A lone tryptophan sits in a loop at the edge of an acidic, largely helical site on the target, UPF0435 protein GWCH70_0415 from Bacillales. The binder is an antibody Fv.

Target sequence: MDLSKKSAENVAYMVEKIKEKLKVLNFDAIKPSHFSEEWYDELKDIYEMVMRKNTFSPSEMQAIAEELGNLRKK

Starting design: VH: QVQLVQSGAEVKKPGSSVKVSCKASGGEDSRNNISWVRQAPGQGLEWMGRIHPVLGRINYAQKFQGRVTITADKSTSTAYMELSSLRSEDTAVYYCARSPYYHGGGRTFYFFDVWGQGTAVTVSS VL: DIQMTQSPSSLSASVGDRVTITCRASQSIGWRVSWYQQKPGKAPKLLIYAADNLYSGVPSRFSGSGSGTDFTLTITSLQPEDFATYYCQQSRGRPHTFGQGTKVEIK

Modelled complex:
């Protein structure tokens, strides 16, 4: 994906990749439909950070979920 | 009550660097973003950048990119801001401030609910 | 950068007056504005977040309104402790810019 282009498709892609990487099967409440292009740059920052790391502590996984919660559309 | 306690005032020469600390105490949730905001004498407030102490995610205002370094030490609940190549126009009070962690509703991010007391930095030749 | 323009830059008022301060964003920021009070020599204090949410412990005479580009802070029945400088701030985009401030002075 060319994430330099802001789009709803790229938002959904980034959300799904974050969920896959973190294996967040227990957090079904995080869905691509909850996010809009409104916070594209913030979501991309989180996406890039998540994709760069190999392992995550429980506190880091919770912090990522919380940051994503701040980016949900109303 | 969460408090942010900053290091003391500093007097610096042009071309040097300053490193200001910001220690959180009193029930701090380490997952809160910590921002740095400065205020020159008689002027308004200027956001410099932020860090998420748990994730280490950092964002700088473009104006300060290359001169500012923001770090955090999770074990001591302390954030740091270092500004290099100081000039007289960097004379200001430097504040740390936290943005609360999301607690439902999605409306709480990136405002500053707790501020440090400020650190006066004077750059004079 | 998103610019925040406050109006007025200063005003004089008496205890008991209703005071209105406006803030205009250079582009739509939705509801992502906060308001701060700052007294000389002190750190800012949060009053209002998300345009119209009163922060815990802030007196109910403070209120916020607006969306999009135009936002208002209102103080009903001004008190002696309310003489200060007030700032709006946007959190829609980086850098998270502040307005230039509005100084509220004793008439």
């Amino acid at each position: 994906m060319d994430l330099s282009k802001k789009s709803a498709e790229n938002v959904a892609y980034m959300v799904e990749k974050i969920k896959e990487k973190l294996k967040v099967l227990n957090f079904d409440a995080i869905k691509p439909s909850h996010f809009s292009e409104e916070w594209y740059d913030e979501l991309k920052d989180i996406y890039e950070m998540v994709m760069r790391k190999n392992t995550f502590s429980p506190s880091e996984m919770q912090a990522i979920a919380e940051e994503l919660g701040n980016l949900r559309k109303k | 009550q969460v408090q942010l306690v900053q290091s003391g005032a500093e007097v610096k020469k042009p071309g040097s660097s300053v490193k200001v600390s910001c220690k959180a105490s009193g029930g701090e949730d380490s997952r809160n973003n910590i921002s740095w905001v400065r205020q020159a004498p008689g002027q308004g407030l200027e956001w410099m950048g932020r860090i998420h102490p748990v994730l280490g995610r950092i964002n700088y205002a473009q104006k300060f990119q290359g001169r500012v370094t923001i770090t955090a030490d999770k074990s001591t609940s302390t954030a740091y801001m270092e500004l290099s190549s100081l000039r007289s126009e960097d004379t200001a009070v430097y504040y740390c401030a936290r943005s609360p962690y999301y607690h439902g509703g999605g409306r709480t991010f990136y405002f500053f609910d707790v501020w440090g007391q400020g650190t006066a930095v004077t750059v004079s030749s | 950068d998103i610019q925040m323009t406050q109006s007025p830059s200063s005003l004089s008022a008496s205890v008991g007056d209703r005071v209105t301060i406006t803030c205009r964003a250079s582009q739509s920021i939705g509801w992502r504005v906060s308001w701060y009070q700052q007294k000389p020599g002190k750190a800012p204090k949060l009053l209002i977040y998300a345009a119209d949410n009163l922060y815990s412990g802030v007196p109910s005479r403070f209120s916020g309104s607006g969306s999009g580009t135009d936002f208002t802070l209102t103080i009903t029945s001004l008190q002696p402790e309310d003489f200060a400088t007030y700032y709006c701030q946007q959190s829609r985009g980086r850098p998270h810019t502040f307005g230039q401030g509005t100084k509220v002075e004793i008439k």

All complexes described here are modeled, and every binding outcome is a prediction drawn from them. Binder residues carry the prefix VH or VL and are numbered sequentially along each chain; unprefixed residues belong to the target. Each trial is compared with the template, the best design so far.

## Trial 1: VL 30

VL G30→S leaves predicted binding about the same. Neither glycine nor serine at this CDR-L1 position makes lasting contact with the target, and the starting design remains the template.

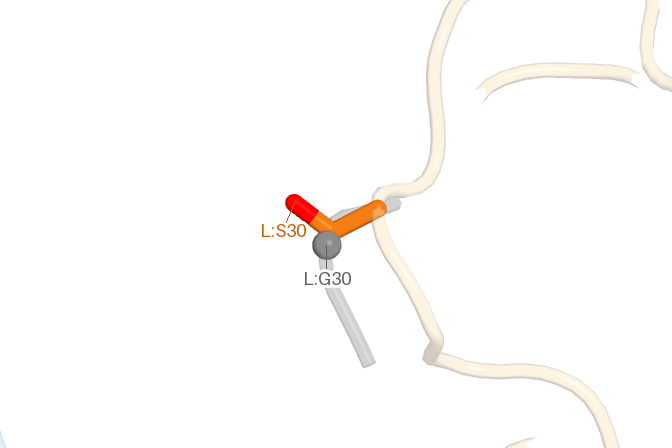
VL G30→S, with the old side chain gray and the new one orange; target residues, blue in other close-ups, are too distant to be drawn. Dashes in these pictures mark polar contacts in a single prediction; the text counts only contacts that most of the models share.

## Trial 2: VL 92

VL R92→K has a roughly neutral predicted effect and is not kept. The CDR-L3 arginine rests against E38 and hydrogen-bonds to its backbone, but lies near the positively charged K6. Lysine only grazes E38 and W39, so lost contact and relieved repulsion may offset each other.

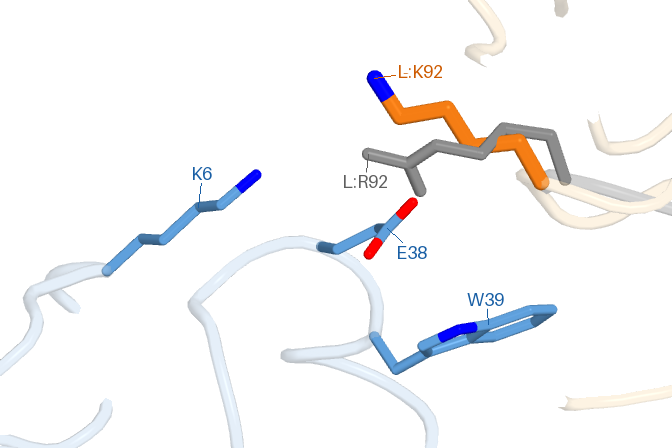
VL R92→K, with target K6, E38 and W39.

## Trial 3: VH 100

VH P100→D is predicted to improve binding and enters the template. Neither residue at this CDR-H3 position steadily touches the target, and VH Y110 loses its hydrogen bond to E42. The contacts do not explain the gain, though removing proline may let the loop settle differently.

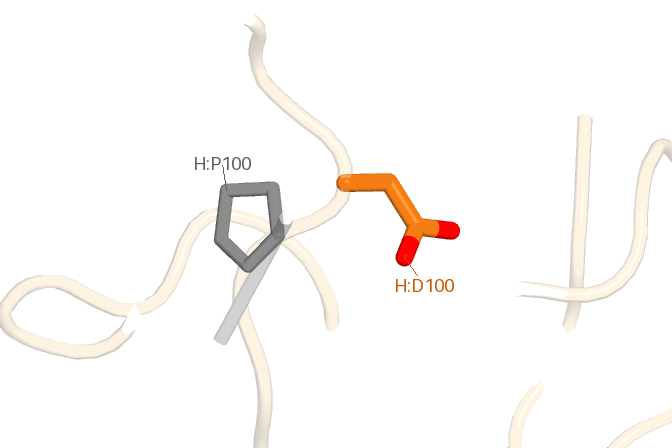
VH P100→D, with no target residue near enough to be drawn.

## Trial 4: VL 91, 92 and 94

With VL S91→M/R92→N/R94→Q, computed binding goes down, and the template stands. In CDR-L3, VL M91 brushes W39 much as serine does, VL N92 retains little contact with E38, and VL Q94 lacks the arginine's salt bridges to E42 and D45. Elsewhere, VH T108 meets N70 and VH N33 loses a hydrogen bond to E67. Poorer charge pairing is a plausible cause, but no replacement is isolated.

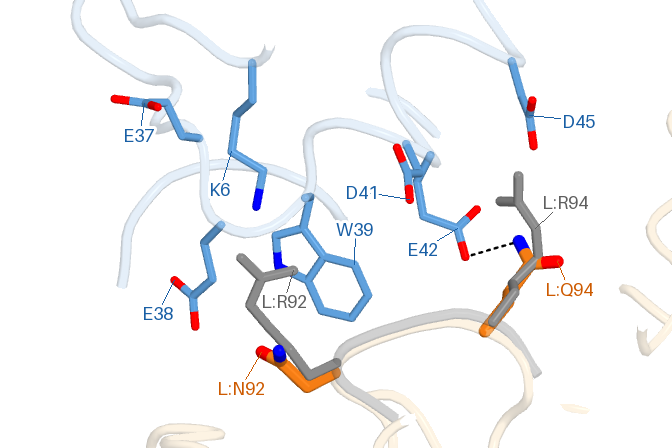
VL R92→N/R94→Q, with target residues including E38, W39, E42 and D45.

## Trial 5: VH 55, 57 and 107

VH L55→V/R57→S/R107→G is expected to reduce affinity and is set aside. In the template's CDR-H2, VH L55 nestles among M49, E60, A63 and I64, while VH R57 forms salt bridges with E42, D45 and E67. In CDR-H3, the VH R107 backbone hydrogen-bonds to N70. The variant cannot be placed reliably on the target, so a loss of nonpolar packing and charge pairing is only an inference.

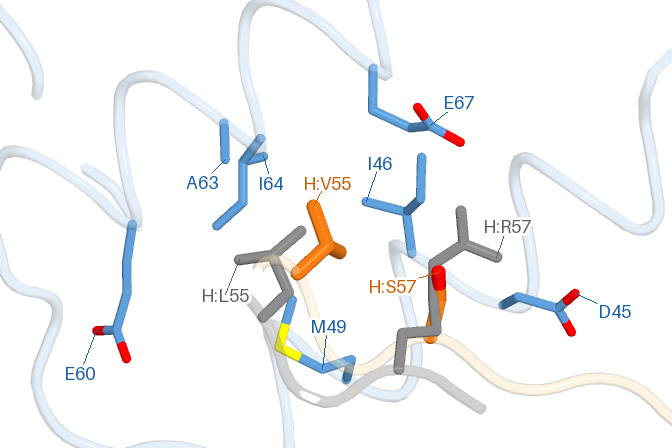
VH L55→V/R57→S, with target residues including D45, M49, I64 and E67.

## Trial 6: VL 93

The predicted effect of VL G93→R is negative, so glycine stays. The glycine has no stable target contact, whereas arginine brings a positive charge close to K6, which probably repels it in this pose. VH R31 gains contact with A63, but the hydrogen bond from VH N33 to E67 disappears.

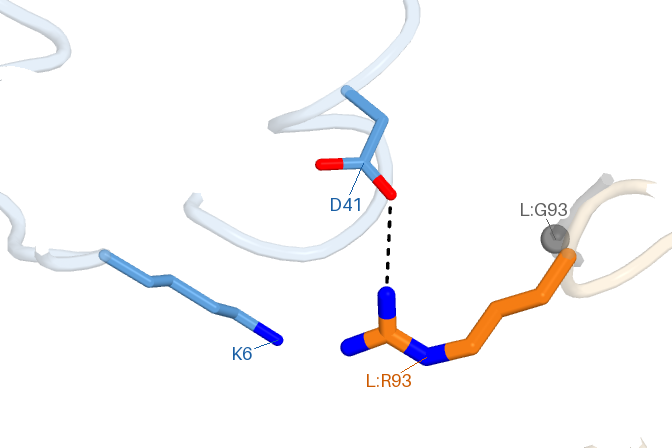
VL G93→R, with target K6 and D41.

## Trial 7: VH 101, VL 32 and 94

Predicted binding is stronger with VH Y101→T/VL R32→F/VL R94→F, which becomes the template. VH 101 has no steady partner before or after. In CDR-L1, VL 32 trades a salt bridge to E38 and packing against W39 for a glancing contact with N70. VL 94 gives up its salt bridges to E42 and D45 and merely skims E42.

The binder also shifts: VH R50 switches its salt bridge from E42 to E67, and VH R107 hydrogen-bonds to the backbone of R72 and K73, while VH N33 loses its bond to E67 and VH V54 its packing against A63. The gain may come from this repositioning, with no single replacement identifiable as the cause.

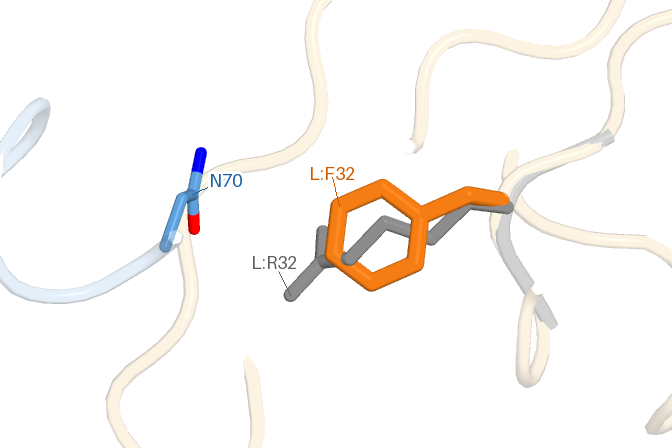
VL R32→F near target N70, with the old binder superimposed on the new pose.

## Trial 8: VL 93

VL G93→E is predicted to impair binding severely and is dropped. Glycine lightly touches W39, whereas glutamate places a carboxylate near E38. Repulsion from this acidic stretch is the likely explanation.

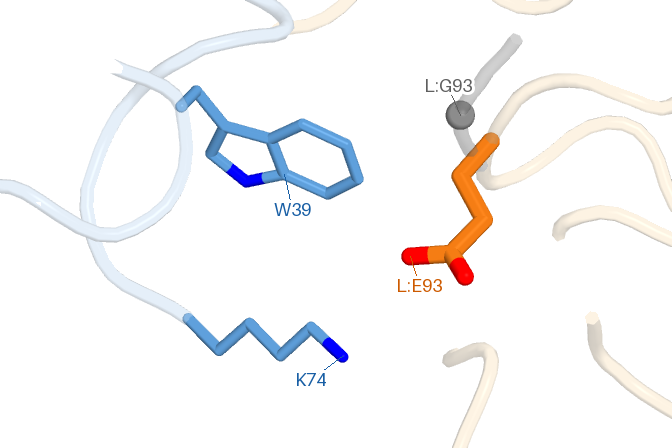
VL G93→E, with target W39 and K74.

## Trial 9: VH 52

Computed binding goes up with VH H52→N, and the template takes it on. The CDR-H2 histidine simply leans on E67, while asparagine hydrogen-bonds to it; a compact amide donor appears to suit this carboxylate. VH V54 regains A63 and VH T108 bonds to the backbone of E66 and G69, although VH R107 loses its bond to R72.

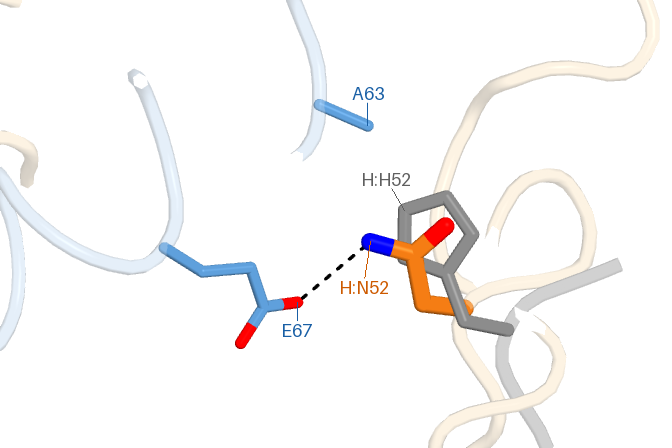
VH H52→N, with target A63 and E67.

## Trial 10: VH 57, 99 and 110

Predicted binding is much weaker with VH R57→L/S99→L/Y110→F, leaving the template unchanged. VH L57 still lies against D45 and E67 but cannot form the arginine's salt bridges. VH 99 has no steady contact either way, and VH F110 keeps the tyrosine's packing against N70. VL F94 gains contact with E42, but VH V54 parts from S59, VH H103 from E66 and VH R107 from K73. Covering acidic residues with leucine is plausibly costly, though the other replacements may contribute.

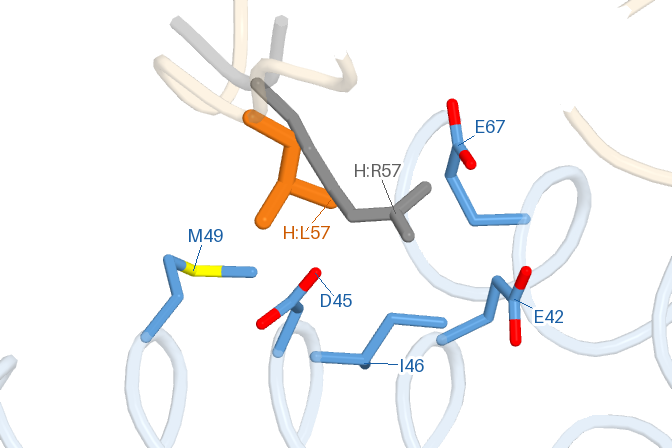
VH R57→L, with target E42, D45, I46, M49 and E67.

## Trial 11: VL 92

VL R92→T is expected to reduce affinity sharply and is not adopted. In the current pose, the arginine lies along W39 and hydrogen-bonds to the backbone of N70 and R72. The variant yields no dependable model of the complex; short, branched threonine presumably cannot span these partners.

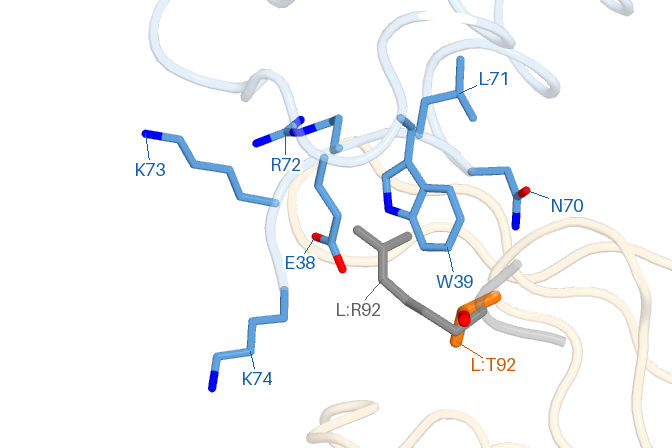
VL R92→T overlaid on the template's pose, with target residues including W39, N70 and R72.

## Trial 12: VH 31 and 55, VL 93

Computed binding hardly moves with VH R31→G/VH L55→W/VL G93→R, and none is retained. CDR-H1 loses the salt bridge from VH R31 to E66. VH W55 keeps most of the leucine's partners, gives up E60, reaches I46 and V50, and hydrogen-bonds to E67. VL R93 settles against W39 and VH R57 against M49, while VL I2 leaves W39 and VL Q27 loses its bond to E38. Gains and losses may cancel.

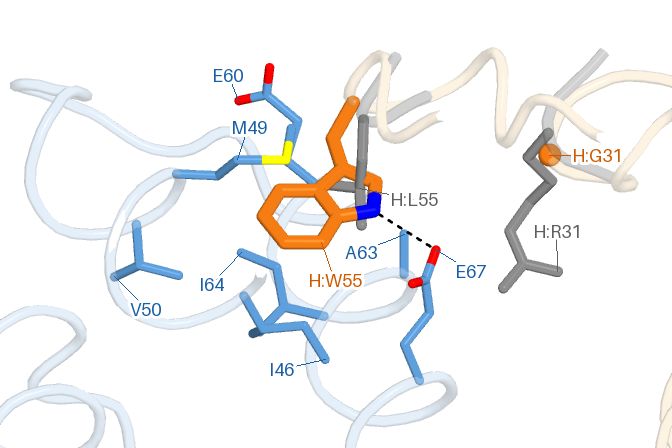
VH R31→G/L55→W, with target residues including I46, M49, V50, I64 and E67.

## Trial 13: VH 107, VL 92 and 93

VH R107→I/VL R92→Y/VL G93→R is expected to enhance affinity and becomes the template. VH I107 forfeits hydrogen bonds to the backbone of K73 and K74, but stays against K74 and removes a positive charge beside R72. VL Y92 exchanges bonds to the backbone of N70 and R72 for one to E38, and fits against E38, W39 and K74. VL R93 bonds to the E38 backbone and forms a salt bridge with E42, in contrast to its position near K6 in trial 6.

Elsewhere, VH N33 and VH T101 engage E66 as VH H103 withdraws, VH R57 gains M49 but loses its D45 salt bridge, and VL I2 leaves W39. Better placement of positive charge may underlie the joint gain.

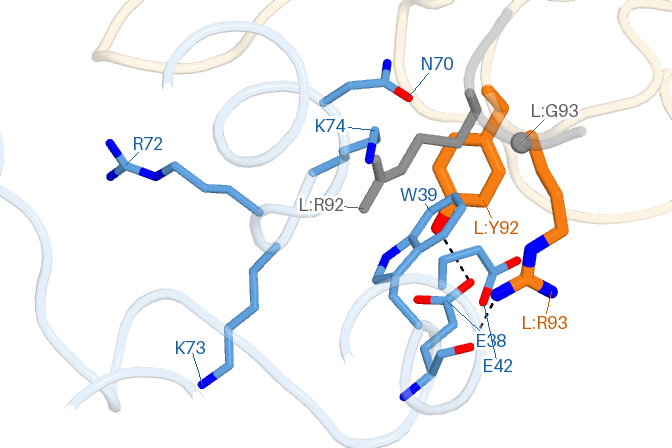
VL R92→Y/G93→R, with target residues including E38, W39, E42 and K74.

## Trial 14: VH 110

The predicted effect of VH Y110→F is strongly negative, and tyrosine stays. It hydrogen-bonds to E66 and rests against E66 and N70, whereas phenylalanine retains only N70. VH N33 also loses E66 and VH R57 loses M49, although VL R93 gains a salt bridge to E38. Since only a hydroxyl is removed, that group appears to anchor the polar network around E66.

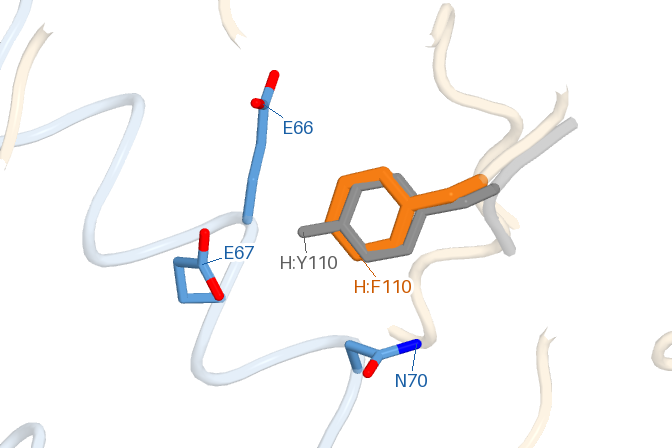
VH Y110→F, with target E66, E67 and N70.

## Trial 15: VL 30

On this template, VL G30→S leaves expected affinity essentially unchanged and is not carried forward. Unlike glycine, serine reaches K74, and VL R93 gains packing against E38. The loss of a hydrogen bond between the VH G106 backbone and R72 may balance these additions.

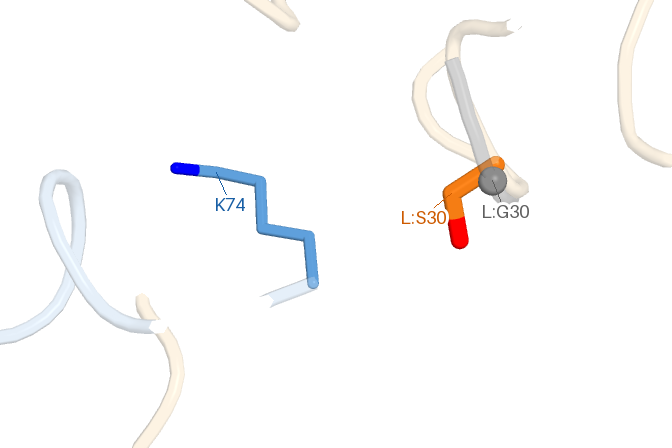
VL G30→S, with target K74.

## Trial 16: VH 110

Computed binding goes down steeply with VH Y110→R, so the template holds. No reliable pose emerges for the variant. Arginine could in principle pair with E66, but a flexible cation apparently cannot substitute for the tyrosine's ring and hydroxyl against E66 and N70.

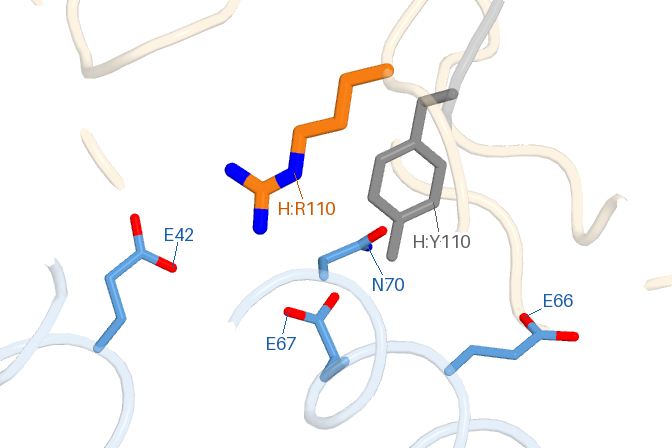
VH Y110→R, with target E42, E66, E67 and N70.

## Final design

The best design is the template from trial 13, carrying VH H52→N/P100→D/Y101→T/R107→I and VL R32→F/R92→Y/G93→R/R94→F. Its predicted binding is far stronger than that of the starting design, and its interface is modeled with moderate confidence.

Final sequence: VH: QVQLVQSGAEVKKPGSSVKVSCKASGGEDSRNNISWVRQAPGQGLEWMGRINPVLGRINYAQKFQGRVTITADKSTSTAYMELSSLRSEDTAVYYCARSDTYHGGGITFYFFDVWGQGTAVTVSS VL: DIQMTQSPSSLSASVGDRVTITCRASQSIGWFVSWYQQKPGKAPKLLIYAADNLYSGVPSRFSGSGSGTDFTLTITSLQPEDFATYYCQQSYRFPHTFGQGTKVEIK

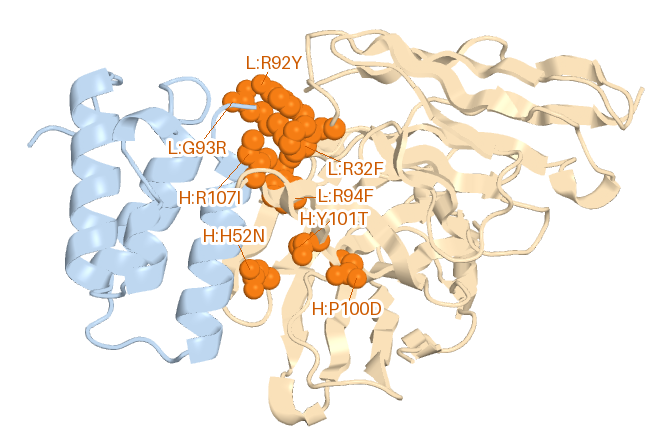
The final complex, with the target pale blue, the binder pale orange and side chains that differ from the start as orange spheres.

## What the target wants

The predictions favor well-placed hydrogen-bond donors at E66 and E67. Tyrosine at VH 110 and asparagine at VH 52 have the clearest support, each from single replacements. Around them, VH N33 bonds to E66, VH R50 and VH R57 pair with E67, and VH T108 grips the helix end. Nonpolar VH V54 and VH L55 cover the patch around M49, A63 and I64. Aspartate is preferred to proline at VH 100, without direct contact.

Near E38 and W39, the models favor a long or aromatic side chain at VL 92 and, in the final combination, arginine at VL 93 facing E42. Positive charge seems useful opposite acidic residues but less so beside K6 or R72. The predictions argue against glutamate at VL 93, threonine at VL 92, and phenylalanine or arginine at VH 110. Removing VH R57 is also disfavored, although that evidence comes only from combined replacements.